Sequence variants of a minibinder against RlpA

The target is the endolytic peptidoglycan transglycosylase RlpA from Pseudomonadota.

Target sequence: MATHRVLLWGVLMPALWLAGCATRAPVPVPAVPPAAERTDPREIERGIGSWYGDGFQGRKTASGETFDPNALTAAHRTLPFGTLVRVRNPANGQEVVVRINDRGPHIGGRVIDLSRAAATRIGLLRAGVAPVILLRD

Starting binder sequence: MSMYEKYRADFDKYYRYLSQTLSREKAKAKSREFYEAMLDNSNEKEKKLVRKAYKDFKKEKLGE

Backbone model:
């Protein structure tokens, strides 16, 4: 009972080449917006994160503390001082919890400036700026 | 430094970083994601400058 005798590839061509070829073009559904992947209920905001440069060591933050690049702290435009924020780097999945003790950044698109220690913990140090997600801790 | 220059510097800085380890094609794709993240957190006045900075960045650094 040779099932192979069913003719042939020739007969299957119309249906097969229809299906087989289409798979490459279509990742249309996977163009599903990243927003669906952003539905962590803890999410506060997304944007560009950066970290303090060398010129900030020793300055007072807006909360009145002396900036310590080794402390896990950050600047945010509006969150109350003392708020704990979990910062995720989506490129690597790493997270760090920082305490808000400063104001800024005052440039559109940027949502947080991290201490050097915090930036190091999430692999943001070498990039200088990168996309981040802010979560309630 | 003007706001345009700050946005442009961020595009250049991130692309330079990406280019250290990624192919040109992958670095371009990541730069577009960065641009979209920047827009998502910008008001309408800021978006105008961000779009201009990205357009110039593409022309001058990406050859587009």
């Amino acid at each position: 009972m040779a099932t192979h005798r069913v003719l042939l590839w020739g007969v299957l061509m119309p249906a097969l080449w229809l299906a087989g070829c289409a798979t490459r073009a279509p990742v249309p559904v996977p163009a599903v917006p990243p927003a669906a992947e952003r539905t962590d209920p803890r999410e506060i905001e997304r944007g560009i994160g950066s970290w303090y440069g060398d010129g900030f060591q020793g300055r007072k933050t807006a909360s009145g503390e002396t900036f310590d690049p080794n402390a896990l702290t950050a600047a945010h435009r509006t969150l109350p001082f003392g708020t704990l924020v979990r910062v995720r780097n989506p490129a690597n999945g790493q997270e760090v919890v920082v305490r808000i003790n400063d104001r800024g950044p005052h440039i559109g698109g940027r949502v947080i400036d991290l201490s050097r220690a915090a930036a190091t913990r999430i692999g943001l140090l070498r990039a200088g700026v990168a996309p981040v997600i802010l979560l309630r801790d | 430094m003007s706001m345009y220059e700050k946005y442009r510097a961020d595009f250049d800085k991130y692309y330079r970083y990406l280019s250290q380890t990624l192919s040109r094609e992958k670095a371009k794709a990541k730069s577009r994601e960065f641009y979209e993240a920047m827009l998502d957190n910008s008001n309408e006045k800021e978006k105008k400058l961000v779009r201009k900075a990205y357009k110039d960045f593409k022309k001058e650094k990406l050859g587009e």

All structures and binding effects here are model predictions, so experiments might show something different.

1. Binder Asn41, in helix 2, hydrogen-bonds to the backbone of target Arg46 and Gly109 and rests against Gly109 and Val111. Should p.Asn41Asp be considered a gain-of-binding variant? Result: No, it is predicted to lose much of its binding. No reliable complex emerges, possibly because a negative charge is poorly tolerated so near the target's backbone carbonyls.

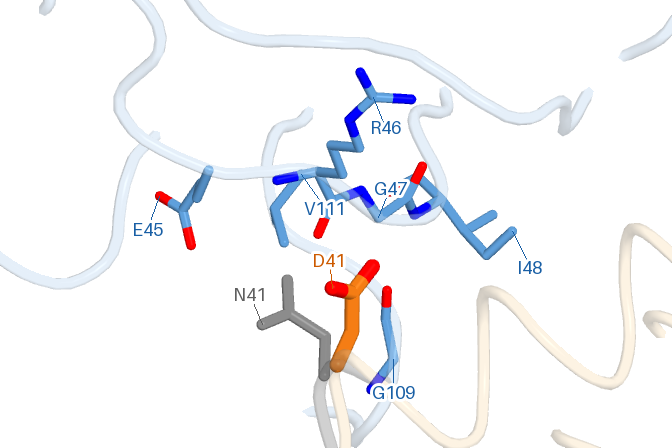
The p.Asn41Asp variant is overlaid on the parent's pose, with the old side chain gray, the new one orange, and target residues including Arg46, Gly109 and Val111 blue. In every panel, a dashed line is a polar contact in that particular model; the text counts only contacts that most of the models share.

2. If p.Asn41Phe put an aromatic ring at that same spot, by target Arg46, Gly109 and Val111, would the complex be more or less stable? Result: Far less stable, by prediction. The binder cannot be placed with confidence, which suggests too little room for a ring.

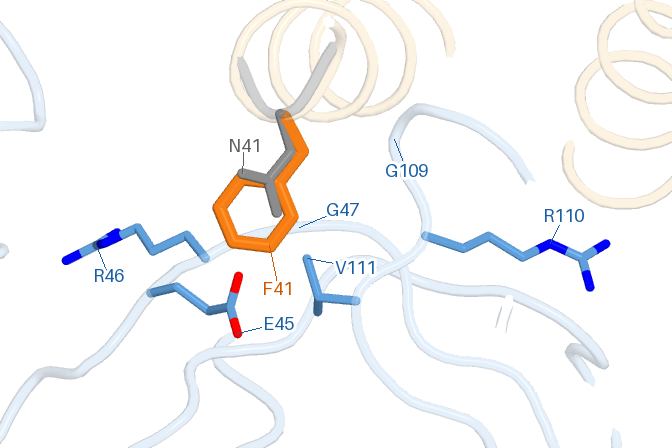
The p.Asn41Phe variant is overlaid on the parent's pose near target Arg46, Gly109 and Val111.

3. Tyr17, in the binder's first helix, lies against target Arg126 and Ala127. Is p.Tyr17Ile an upgrade over the parent sequence, the best design so far? Result: No, it is a large predicted downgrade. The binding mode becomes uncertain, perhaps because isoleucine lacks the reach and flat face to cover this target helix.

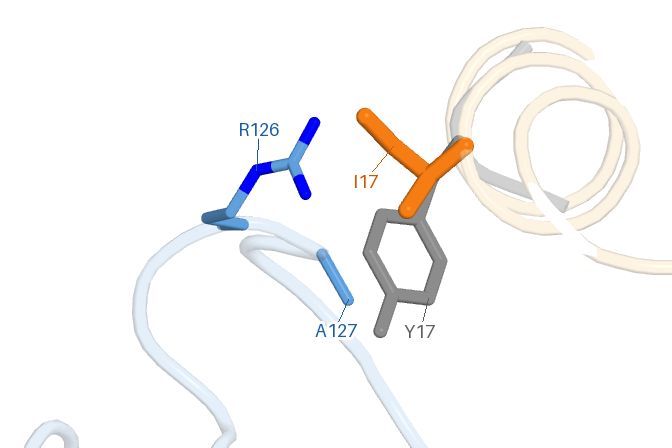
The p.Tyr17Ile site is shown with target Arg126 and Ala127.

4. Binder Tyr14, also in helix 1, covers target Val129, Ala130 and Pro131. Does p.Tyr14Met count as a gain of binding? Result: No, computed binding drops sharply. No convincing arrangement is found, and a flexible chain may be a poor replacement for a rigid ring on this nonpolar patch.

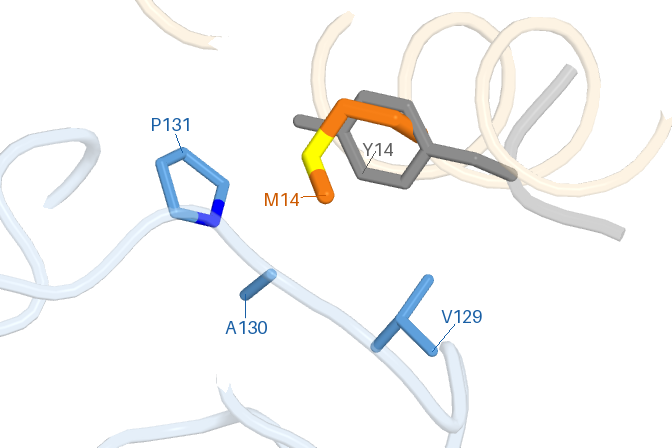
The p.Tyr14Met site is shown with target Val129, Ala130 and Pro131.

5. Binder Tyr7, in helix 1, touches target Ile107 and Gly108 and hydrogen-bonds to the Gly108 backbone. Would p.Tyr7Ile make the complex more or less stable? Result: More stable in the model, and the substitution joins the parent sequence. Ile7 only grazes target Ile107, while binder Met38 gains contact with target Gly109. The hydrogen bond appears dispensable, and a smaller side chain may let the binder settle better against this loop.

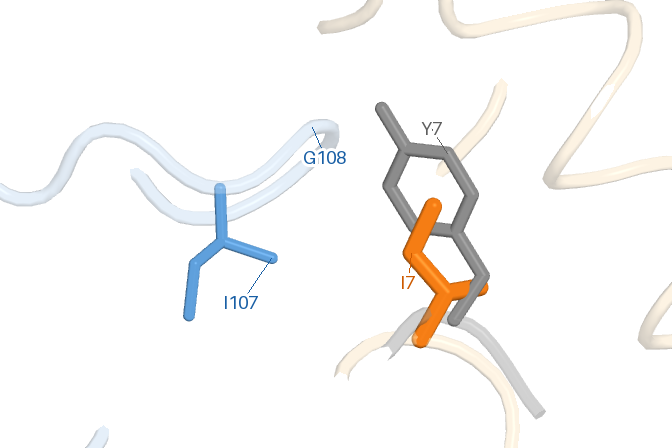
The p.Tyr7Ile site is shown with target Ile107 and Gly108.

6. Binder Asp10, in helix 1, forms a salt bridge with target Arg110 and touches Val129. Is p.Asp10Gln an upgrade for binding? Result: No, the prediction is a steep downgrade. The partners have no dependable fit, plausibly because a neutral amide cannot supply the charge that pairs with the arginine.

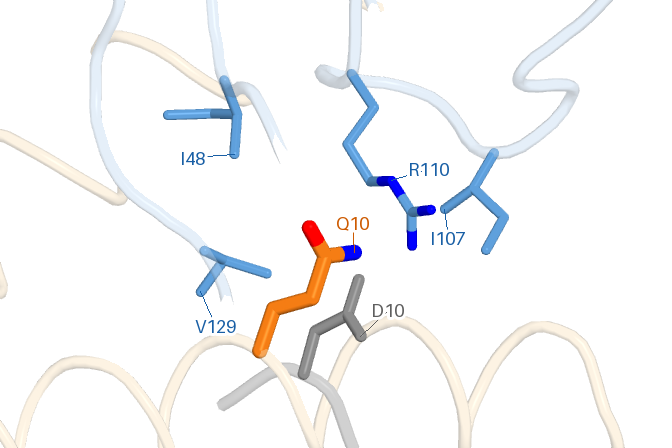
The p.Asp10Gln site is shown with target Ile48, Ile107, Arg110 and Val129.

7. Binder Met38, in helix 2, now sits against target Gly109. Should p.Met38Gln be called a gain-of-binding variant? Result: No, a large loss is expected. The binder's position is left unresolved. Glutamine is similar in length, so its polarity is the likelier problem.

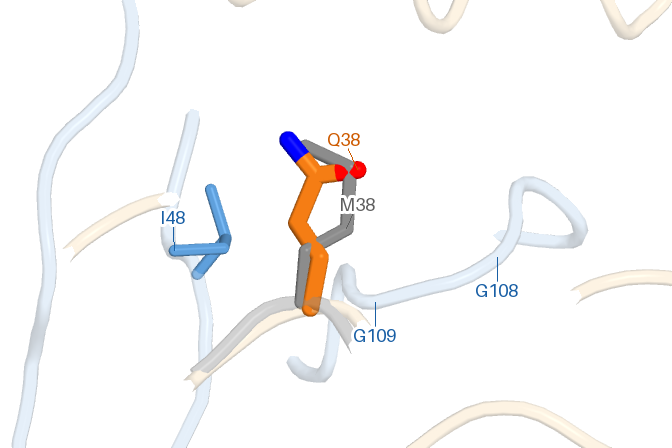
The p.Met38Gln variant is overlaid on the parent's pose near target Ile48, Gly108 and Gly109.

8. Binder Lys13, in helix 1, lies along target Gly128 and Val129, near the like charge of Arg110. With p.Lys13Leu, would the complex be more or less stable? Result: Much less stable, as modelled. Although the like charge is gone, no trustworthy complex forms. The site may need a long, positively charged side chain, which could also steady neighbouring binder Asp10.

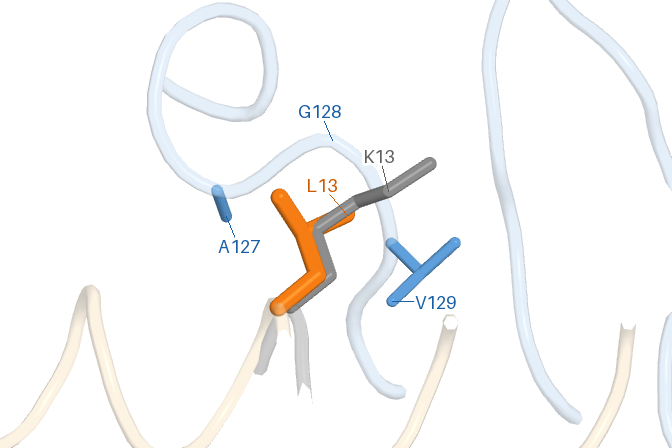
The p.Lys13Leu variant is overlaid on the parent's pose near target Ala127, Gly128 and Val129.

9. The substitution p.Asp10His puts an imidazole where the binder's aspartate meets target Arg110 and Val129. Is it an upgrade over the parent sequence? Result: No, it is a major computed downgrade. The docking is uncertain, and histidine, like glutamine, presumably cannot replace the salt bridge.

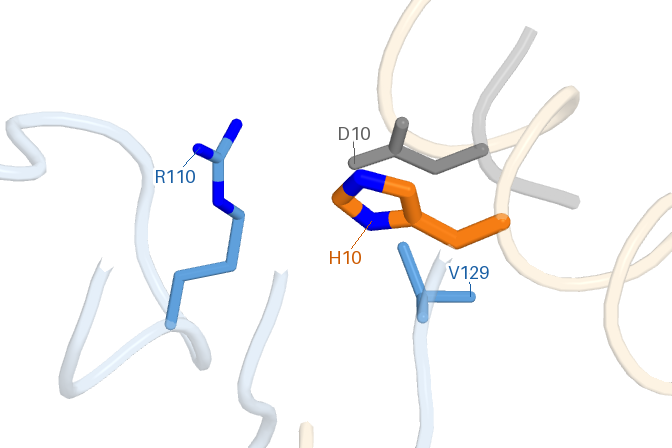
The p.Asp10His site is shown with target Arg110 and Val129.

10. With p.Tyr14Ser, a small hydroxyl-bearing side chain replaces the binder's ring over target Val129, Ala130 and Pro131. Is this a gain-of-binding variant? Result: No, predicted binding falls heavily. No clear binding mode remains, probably because serine leaves the nonpolar patch uncovered.

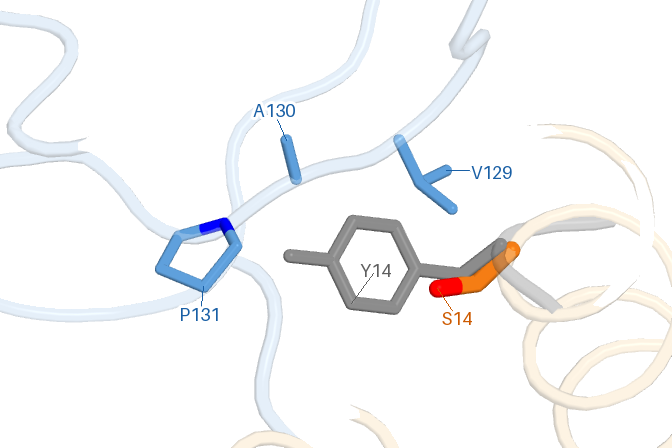
The p.Tyr14Ser variant is overlaid on the parent's pose near target Val129, Ala130 and Pro131.

11. Binder Phe57, in helix 3, has no consistent contact with the target. If p.Phe57Leu went in, would the complex be more or less stable? Result: More stable, according to the prediction, and Leu57 is carried forward alongside Ile7. Leucine makes no lasting target contact either, so the contacts do not explain the gain. An effect on how the binder's helices fit together is possible.

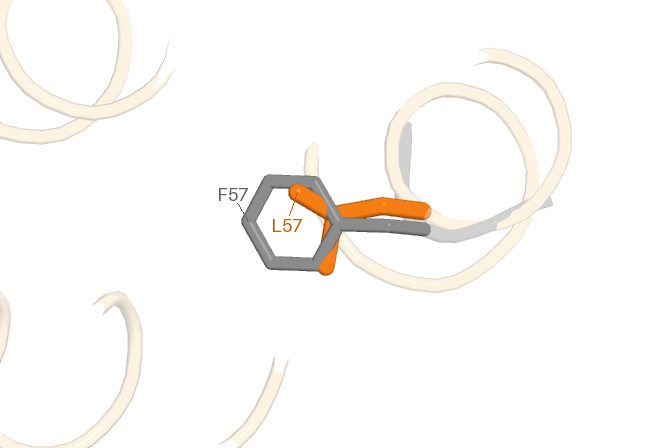
The p.Phe57Leu site is shown, with no target residue near enough to draw.

12. The substitution p.Tyr14Ile swaps the binder's ring on target Val129, Ala130 and Pro131 for a branched hydrocarbon. Is that an upgrade? Result: No, modelled binding takes a large step down. The binder again lacks a reliable placement. Taken with methionine and serine, this suggests that the ring's size and shape matter beyond hydrophobicity alone.

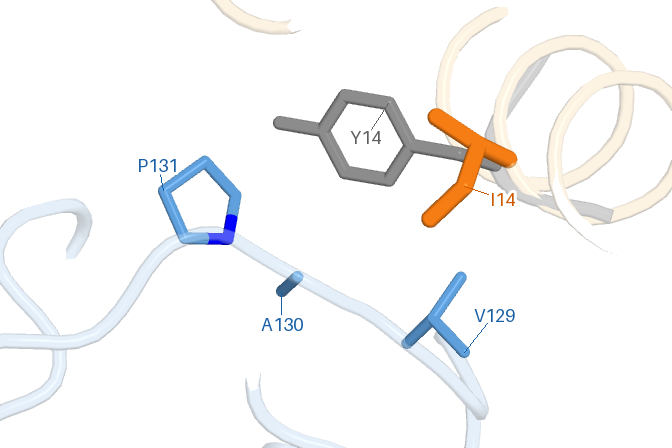
The p.Tyr14Ile variant is overlaid on the parent's pose near target Val129, Ala130 and Pro131.

13. The substitution p.Asp10Glu lengthens the binder's acidic side chain beside target Arg110 and Val129. Should it be considered a gain of binding? Result: No, the computed loss is large. Glu10 keeps the salt bridge but leaves Val129. Binder Ala37 gains contact with target Gly47, while binder Met3, Ser42 and Glu46 lose their links to target Ile107, Gly109 and Gly108, respectively. The extra length seems to shift the binder along this loop.

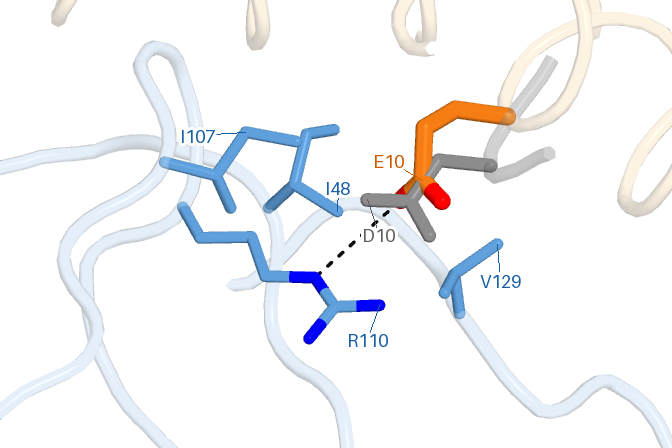
The p.Asp10Glu site is shown with target Ile48, Ile107, Arg110 and Val129.

14. Binder Lys13 still touches target Gly128 and Val129, close to Arg110. Would p.Lys13Arg leave the complex more or less stable? Result: About equally stable in the model, so the parent sequence keeps lysine. Arginine has the same contacts and the same like-charged neighbour, consistent with either long, basic residue serving here.

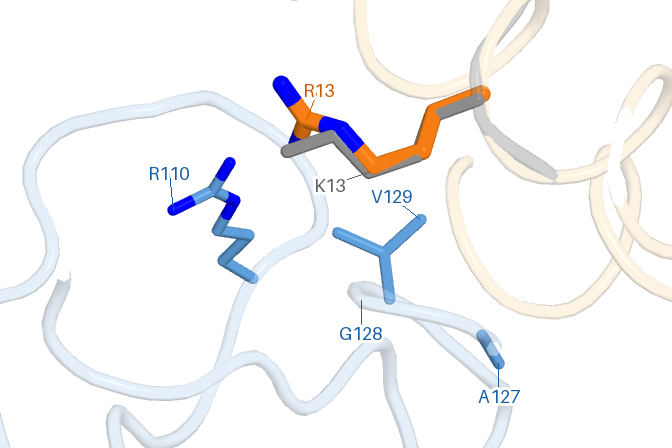
The p.Lys13Arg site is shown with target Arg110, Ala127, Gly128 and Val129.

15. Binder Phe34, in helix 2, nestles against target Ile48, Val129 and Pro131. Is p.Phe34Ile an upgrade over the parent sequence? Result: No, it is expected to be a severe downgrade. The complex is poorly defined, perhaps because isoleucine cannot span these nonpolar residues as the ring does.

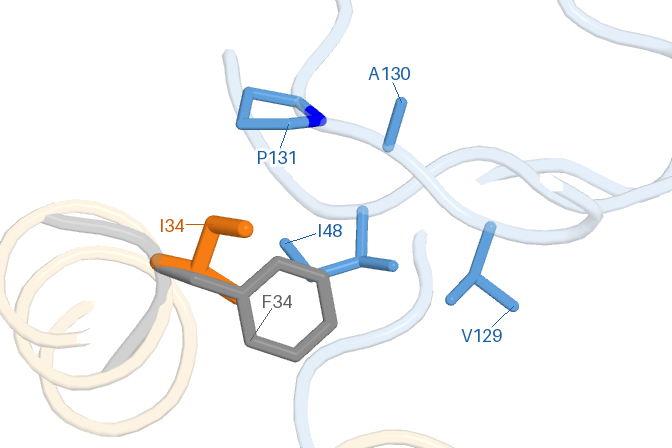
The p.Phe34Ile variant is overlaid on the parent's pose near target Ile48, Val129, Ala130 and Pro131.

16. Binder Lys6, in helix 1, leans on target Ile107. Does p.Lys6Ile qualify as a gain-of-binding variant? Result: No, it is predicted to bind far less well. Ile6 still touches Ile107, and binder Ala37 gains contact with target Gly47, so the contacts leave the loss unexplained.

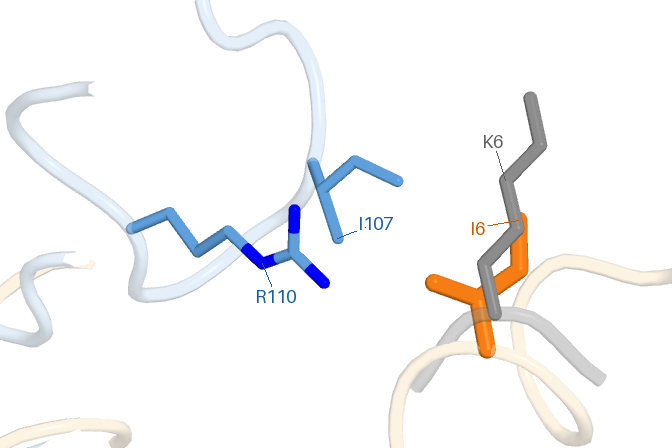
The p.Lys6Ile site is shown with target Ile107 and Arg110.

17. If p.Lys6Glu reversed the charge of that binder residue beside target Ile107, would the complex be more or less stable? Result: Less stable, as computed. Glu6 keeps the Ile107 contact, but binder Met3 loses it. Both replacements tried here remove a positive charge, which may help to organize the binder's helix.

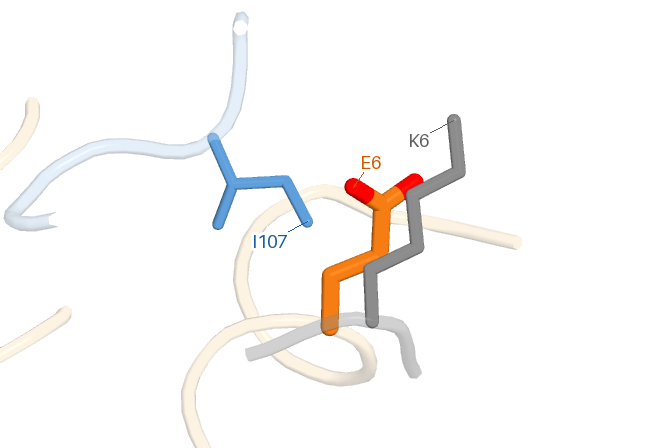
The p.Lys6Glu site is shown with target Ile107.

18. In the parent sequence that now carries Leu57, binder Met38 touches target Ile48 and Gly109. Is p.Met38Gln an upgrade in this setting? Result: No, it is again a large predicted downgrade. Gln38 keeps both contacts and hydrogen-bonds to the backbone of target Gly108, but binder Asn41 loses its backbone hydrogen bond to target Gly109. The new bond probably does not repay the cost of placing a polar group against Ile48.

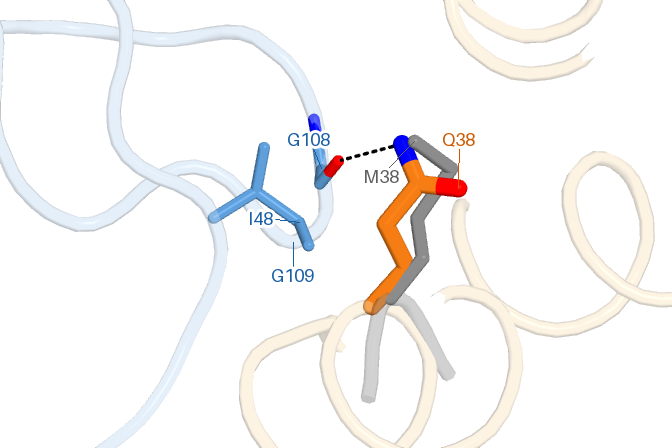
The p.Met38Gln site is shown with target Ile48, Gly108 and Gly109.

19. The substitution p.Asn41Gly removes the side chain of the binder residue that hydrogen-bonds to target Arg46 and Gly109 and touches Val111. Should it be considered a gain-of-binding variant? Result: Yes, the predicted gain is large, and the substitution is kept. Gly41 forms a backbone-to-backbone hydrogen bond with target Arg46, while binder Ile7, Ala37 and Asp40 gain contacts with target Gly108, Gly47 and Arg46, respectively. Glycine probably lets helix 2 approach the target strand more closely than asparagine, aspartate or phenylalanine allows.

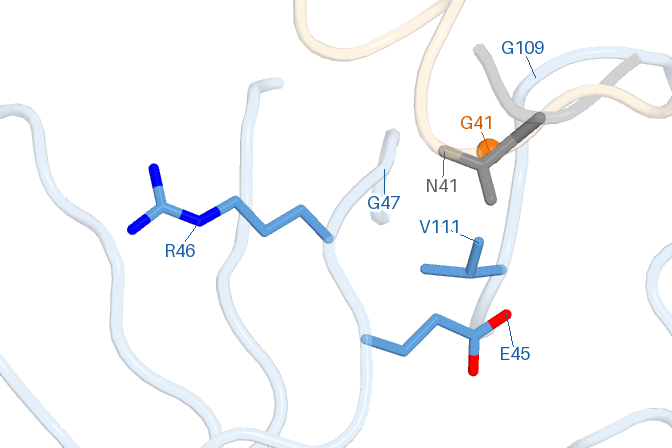
The p.Asn41Gly site is shown with target Arg46, Gly47, Gly109 and Val111.

The best design combines p.Tyr7Ile, p.Asn41Gly and p.Phe57Leu. It has a confidently modelled interface and is predicted to bind far better than the starting binder.

Final binder sequence: MSMYEKIRADFDKYYRYLSQTLSREKAKAKSREFYEAMLDGSNEKEKKLVRKAYKDLKKEKLGE

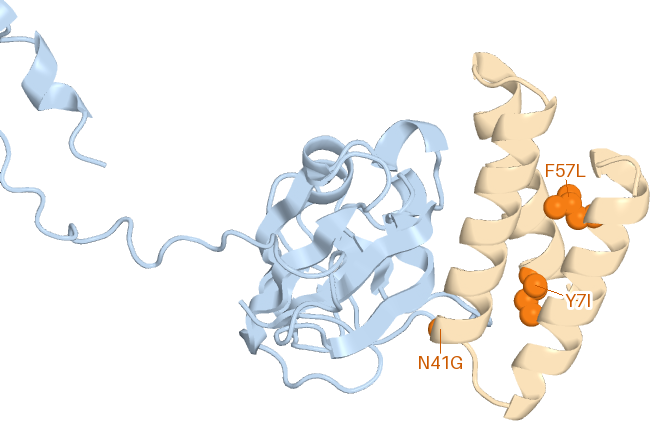
The whole final complex is shown with the target pale blue, the binder pale orange, and the changes p.Tyr7Ile, p.Asn41Gly and p.Phe57Leu as orange spheres.

What does this target want from a binder? The predictions favor aromatic rings at binder positions 14, 17 and 34. Tyr14 and Phe34 cover target Val129, Ala130 and Pro131, with Phe34 also reaching Ile48, while Tyr17 covers target Arg126 and Ala127. Binder position 10 does best with aspartate, whose charge and length both appear to suit target Arg110. The predictions also prefer lysine or arginine at binder position 13, lysine at 6, and methionine at 38 against target Ile48.

Where the binder meets the target's backbone, smaller residues are favored: glycine at 41 beside target Arg46, and isoleucine over tyrosine at 7 beside target Gly108. Away from the interface, leucine is preferred to phenylalanine at 57, for no clear reason. The predictions argue against trading the three interface rings for nonaromatic side chains, neutralizing or lengthening Asp10, removing the positive charge at 6 or 13, placing glutamine at 38, or adding negative charge or bulk at 41.